Client: The target is a SnoaL-like domain-containing protein from leotiomyceta.

Target sequence: MGYNIESTEWPAIAMSTEAKTLIETFFTLMDDPSDGVGDKLADEIFTHDGILCGGLGVAVGTTEIRKCRQNAWDLIKIRRHVVKKVYVHDKDAMDLLLIGNAEMVLANEKSISGEFTARILFSNGIDQKKRIQTYQVWSDSAPMREALQAGSE

Starting minibinder: SSELDSSLEKLIQDAVMYFLMSYMGFFGGSRSEAASALREVLKSHDRRNASRAVMEMVERMMDRLGLSPEQRRRIRRAARRMLREIQRQ

Consultant: Every structure and outcome here is a computed prediction, not a laboratory measurement.

Client: The first trial changes the binder's M to L at position 21 and R to Y at position 64. Are they worth keeping?

Consultant: Yes, predicted binding improves, and this becomes the working design. L21 keeps the old methionine's contacts with target M144 and R145 but loses L56 and S141. In binder helix 3, where R64 only grazed the target, Y64 hydrogen-bonds through its backbone to target N108, bonds to the backbone of A147, and rests against A150 and G151. That may be a useful anchor, but the binder also shifts, and neither substitution is tested alone.

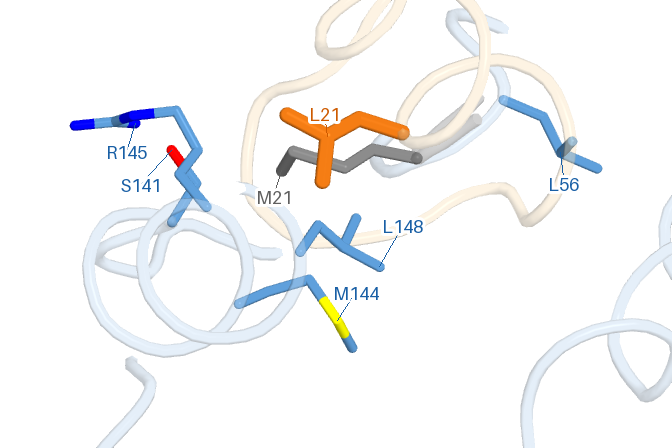
M to L at position 21, old side chain gray and new orange, with target L56, M144 and R145 in blue. In every panel, a dashed line is a polar contact in that particular model; the description keeps to bonds found in a majority of the models.

Client: Is it a worse binder after M to I at position 24?

Consultant: No, it is predicted to bind better, so I24 joins the working design. This helix 1 residue lets go of target M144 but stays against L75 and I76, while binder L67 gains contact with target L75. A compact, branched side chain may fit this hydrophobic patch better than flexible methionine.

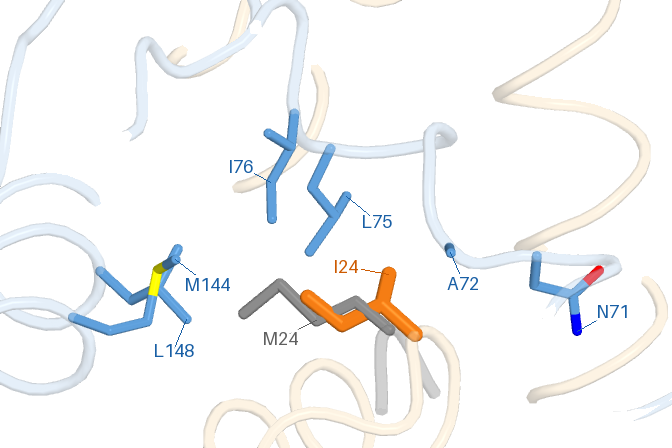
M to I at position 24, with target L75, I76 and M144.

Client: Give me a call on I to W at position 24, F to P at position 26 and G to D at position 29: keep, cut or indifferent?

Consultant: Cut; predicted binding worsens sharply. W24 trades target L75 for M104. In the following loop, P26 meets target G54 instead of M104 and M144, while D29 stays peripheral. Tryptophan may be too bulky, though the substitutions could share the blame.

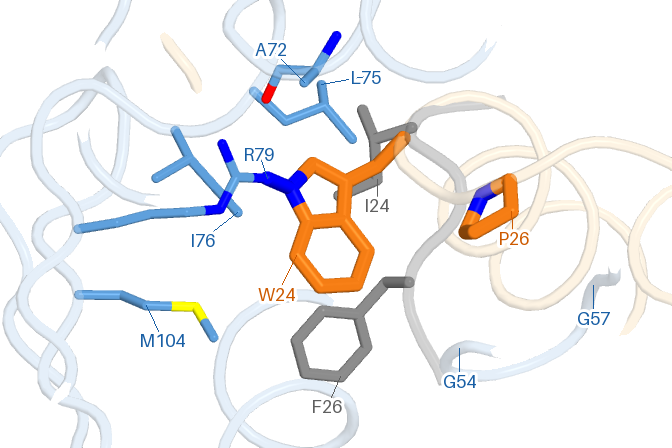
I to W at position 24 and F to P at position 26, with target G54, L75, I76 and M104.

Client: Does F to M at position 26 leave less affinity than the working design has?

Consultant: No, predicted affinity is about the same, and F26 stays. Methionine covers the same target residues, M104 and M144, suggesting that an aromatic ring is optional here.

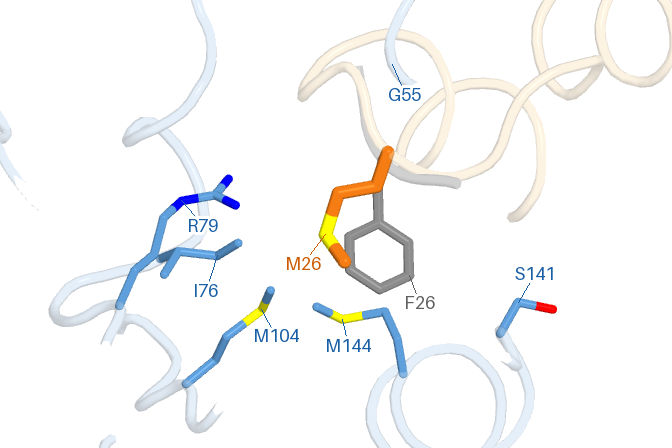
F to M at position 26, with target M104 and M144.

Client: What happens to affinity with L to N at position 65?

Consultant: Predicted affinity falls steeply. In helix 3, L65 nestles against target L106 and L148 and shares a backbone hydrogen bond with N108. With asparagine, the binder shifts and this residue lands by target Y87 and V88. A polar amide probably cannot replace leucine between those hydrophobic side chains.

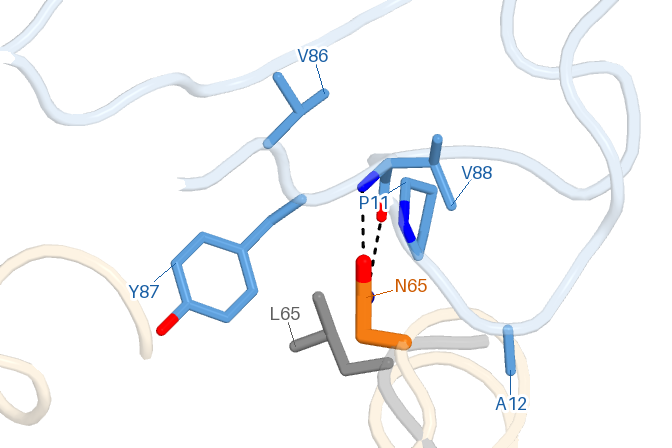
L to N at position 65, with the old binder overlaid on the new pose beside target Y87 and V88.

Client: Will S to A at position 22 with G to D at position 29 bind worse?

Consultant: No, about equally in the prediction, so neither is adopted. The old residues only brush target L56, and the new ones make no lasting contact, so little seems to be at stake.

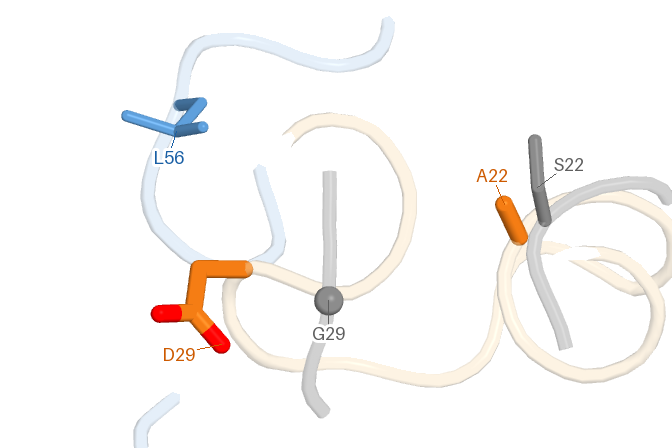
S to A at position 22 and G to D at position 29, with target L56.

Client: Would I to K at position 24, F to T at position 26 and R to D at position 60 be worth adopting?

Consultant: No, predicted binding declines greatly. The variant cannot be placed reliably, so its contacts are unknown. It replaces the binder residues that touch target L75, I76, M104 and M144, along with an arginine that bonds to the backbone of target S152. Which loss matters most is unclear.

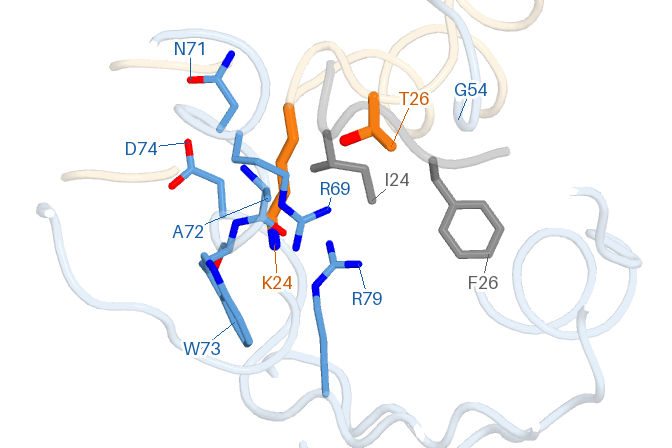
I to K at position 24 and F to T at position 26, overlaid on the working design's pose, with target N71, A72 and R79.

Client: Is the binder worse after G to K at position 29 and S to R at position 44?

Consultant: No, modelled binding is about the same, and the working design stands. K29 reaches target L56 more fully than glycine, to no evident benefit. Position 44, in helix 2, makes no stable contact either way.

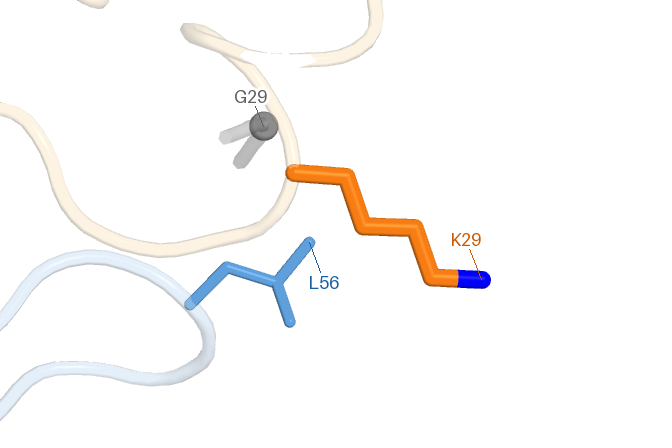
G to K at position 29, with target L56.

Client: What is your call on I to K at position 24 with F to L at position 27?

Consultant: Cut; binding is predicted to be much worse. K24 leaves target L75 and I76 for N71, A72 and the backbone of Q70. Binder position 27 makes only glancing contact before and after. I suspect the charge at a hydrophobic patch, though lysine is not tested alone.

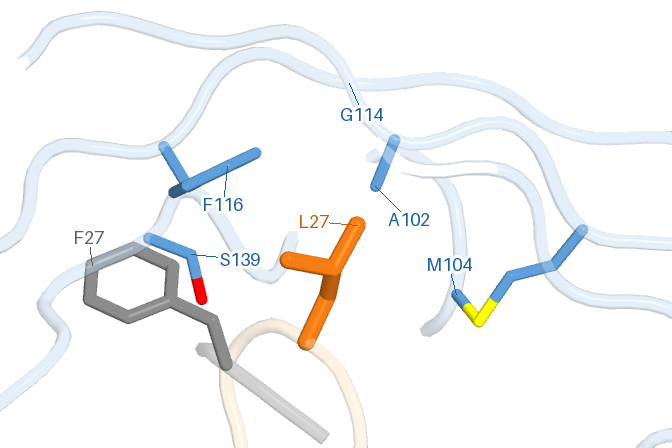
F to L at position 27, with the old binder overlaid on the new pose near target M104, F116 and S139.

Client: Does the variant with Y to E at position 23 retain less affinity?

Consultant: Yes, far less is predicted. In helix 1, Y23 lies against target N71 and D74 and hydrogen-bonds to both, whereas glutamate hardly reaches target L56 and N71. Losing the ring probably costs packing, and the negative charge may be repelled by target D74.

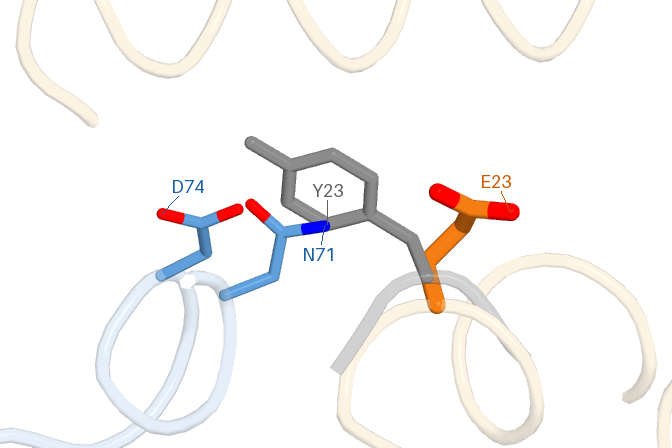
Y to E at position 23, with target N71 and D74.

Client: How does affinity respond to F to E at position 26 and S to A at position 30?

Consultant: Computed affinity holds steady, and neither is carried forward. E26 loses target M144 but keeps M104 and forms a salt bridge with R79, which may compensate. A30 gives up only a faint touch on target L56.

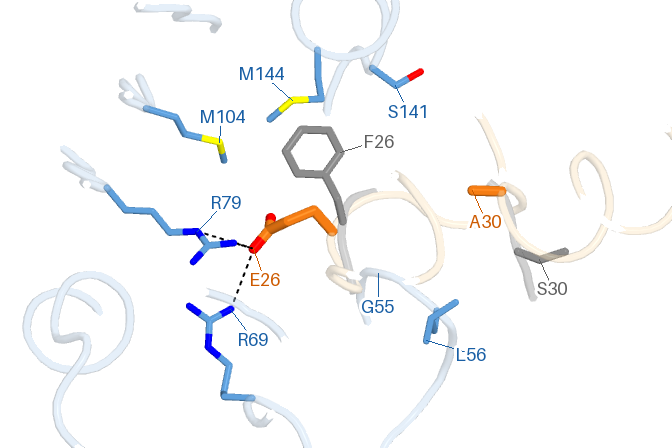
F to E at position 26 and S to A at position 30, with target L56, R79, M104 and M144.

Client: Will it bind worse with M to E at position 17, S to T at position 30 and Q to R at position 71?

Consultant: No, it is expected to bind about equally, so the working design is unchanged. E17 exchanges packing against target R145, L148 and Q149 for a salt bridge with R145. R71 adds a salt bridge to target D74 and a bond to the backbone of W73, while binder T30 remains marginal. Binder L21 and M61 both lose target L148, so polar gains may be offset by lost packing.

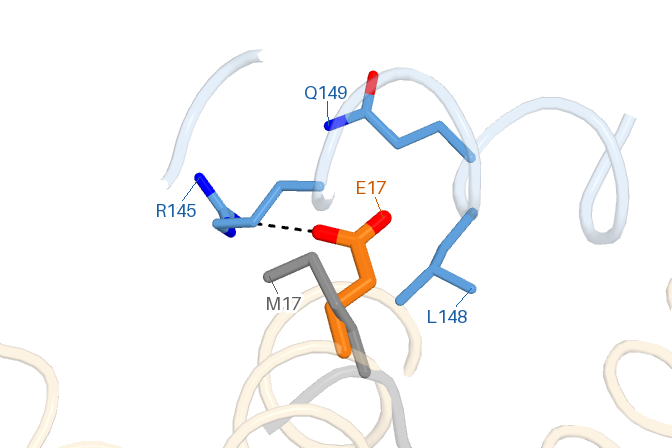
M to E at position 17, with target R145, L148 and Q149.

Client: Are I to A at position 12, Y to H at position 23 and Q to K at position 71 worth keeping?

Consultant: Yes, predicted binding improves, and all three enter the working design. H23 loses tyrosine's backbone bond to target N71 but still packs against N71 and D74 and bonds to D74. In helix 4, K71 keeps contact with target D74 and adds a bond to the backbone of W73. Nearby, binder R74 gains hydrogen bonds to target Q70 and N71. Position 12 stays off the interface. The richer polar network may explain the gain, but no single substitution can be credited.

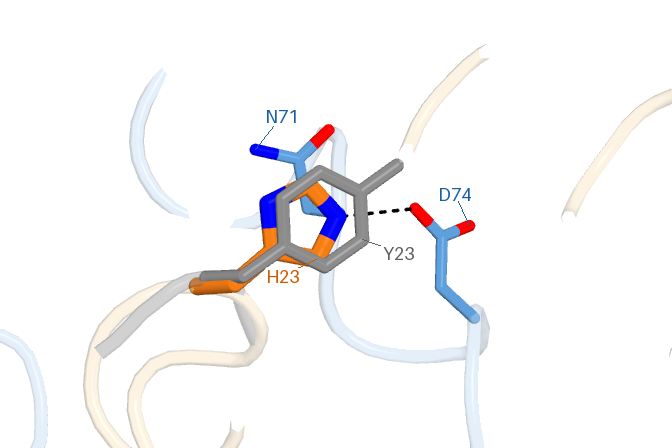
Y to H at position 23, with target N71 and D74.

Client: Is it a worse binder after S to P at position 6 and Q to L at position 13?

Consultant: No, predicted binding is much the same, and neither is retained. L13 still touches target S152 but lacks glutamine's hydrogen bond, which therefore seems dispensable. Position 6 has no persistent contact in either form.

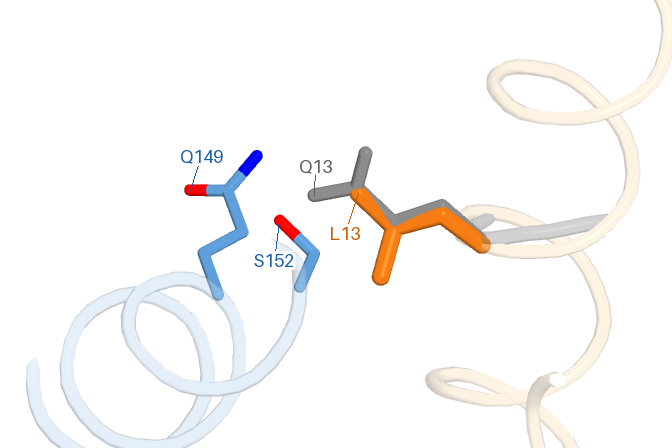
Q to L at position 13, with target Q149 and S152.

Client: Keep, cut or indifferent on L to E at position 4, F to P at position 27 and S to P at position 30?

Consultant: Indifferent; modelled binding is flat, so the working design stands. P27 holds target V137 but loses S139. Position 30 still skims target G55, and position 4 remains out of contact. These loop positions appear tolerant.

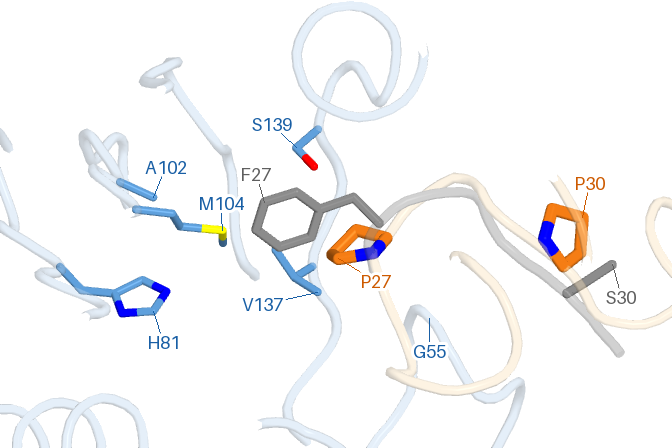
F to P at position 27 and S to P at position 30, with target G55, V137 and S139.

Client: Is less affinity left after L to Y at position 21, I to S at position 24 and L to Y at position 65?

Consultant: Yes, predicted affinity is far lower, and no reliable placement emerges. The old residues cover much of the target's hydrophobic surface, including L75, I76, L106, M144 and L148. The tyrosines may crowd it while serine leaves a gap, but there are no new contacts to confirm that.

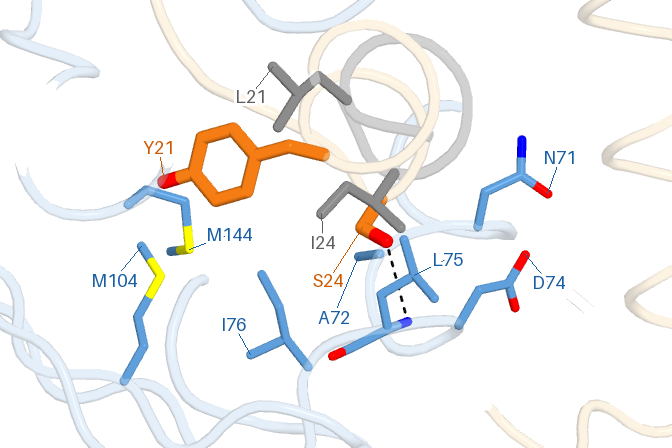
L to Y at position 21 and I to S at position 24, with target L75, I76 and M144.

Client: Which design is best overall?

Consultant: The one from trial 13, which is predicted to bind far better than the start, with a confidently modelled interface. It carries A12, L21, H23, I24, Y64 and K71.

Final sequence: SSELDSSLEKLAQDAVMYFLLSHIGFFGGSRSEAASALREVLKSHDRRNASRAVMEMVERMMDYLGLSPEKRRRIRRAARRMLREIQRQ

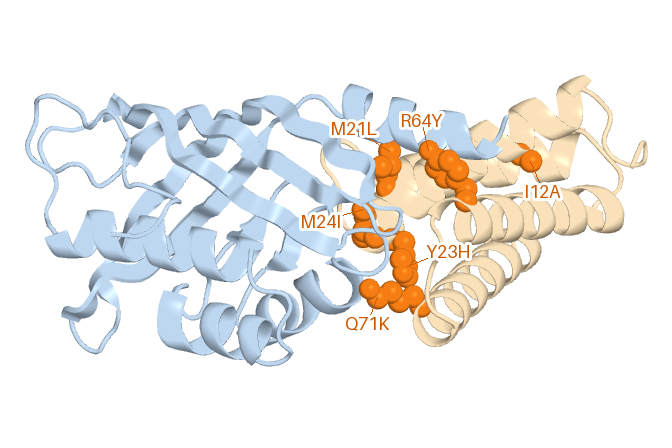
The final complex, target pale blue and binder pale orange, with side chains that differ from the start as orange spheres.

Client: What does this target want from a binder?

Consultant: The predictions favor medium-sized aliphatic side chains at the core: isoleucine at position 24 against target L75 and I76, and leucine at position 65 against target L75, L106 and L148. Binder M17, L20, L21 and M61 extend that surface.

At the rim, they favor a hydrogen-bonding ring, tyrosine or histidine, at position 23 beside target N71 and D74. The best design also has binder K71 and R74 near that acidic spot, and Y64 by target N108 and A147, though their individual contributions are untested.

Loop position 26 accepts phenylalanine or methionine, and apparently glutamate paired with target R79, while positions 29 and 30 offer little to gain. Avoid glutamate at position 23 and asparagine at position 65. On the weaker evidence of combined substitutions, also avoid charged, small polar or very bulky residues at position 24.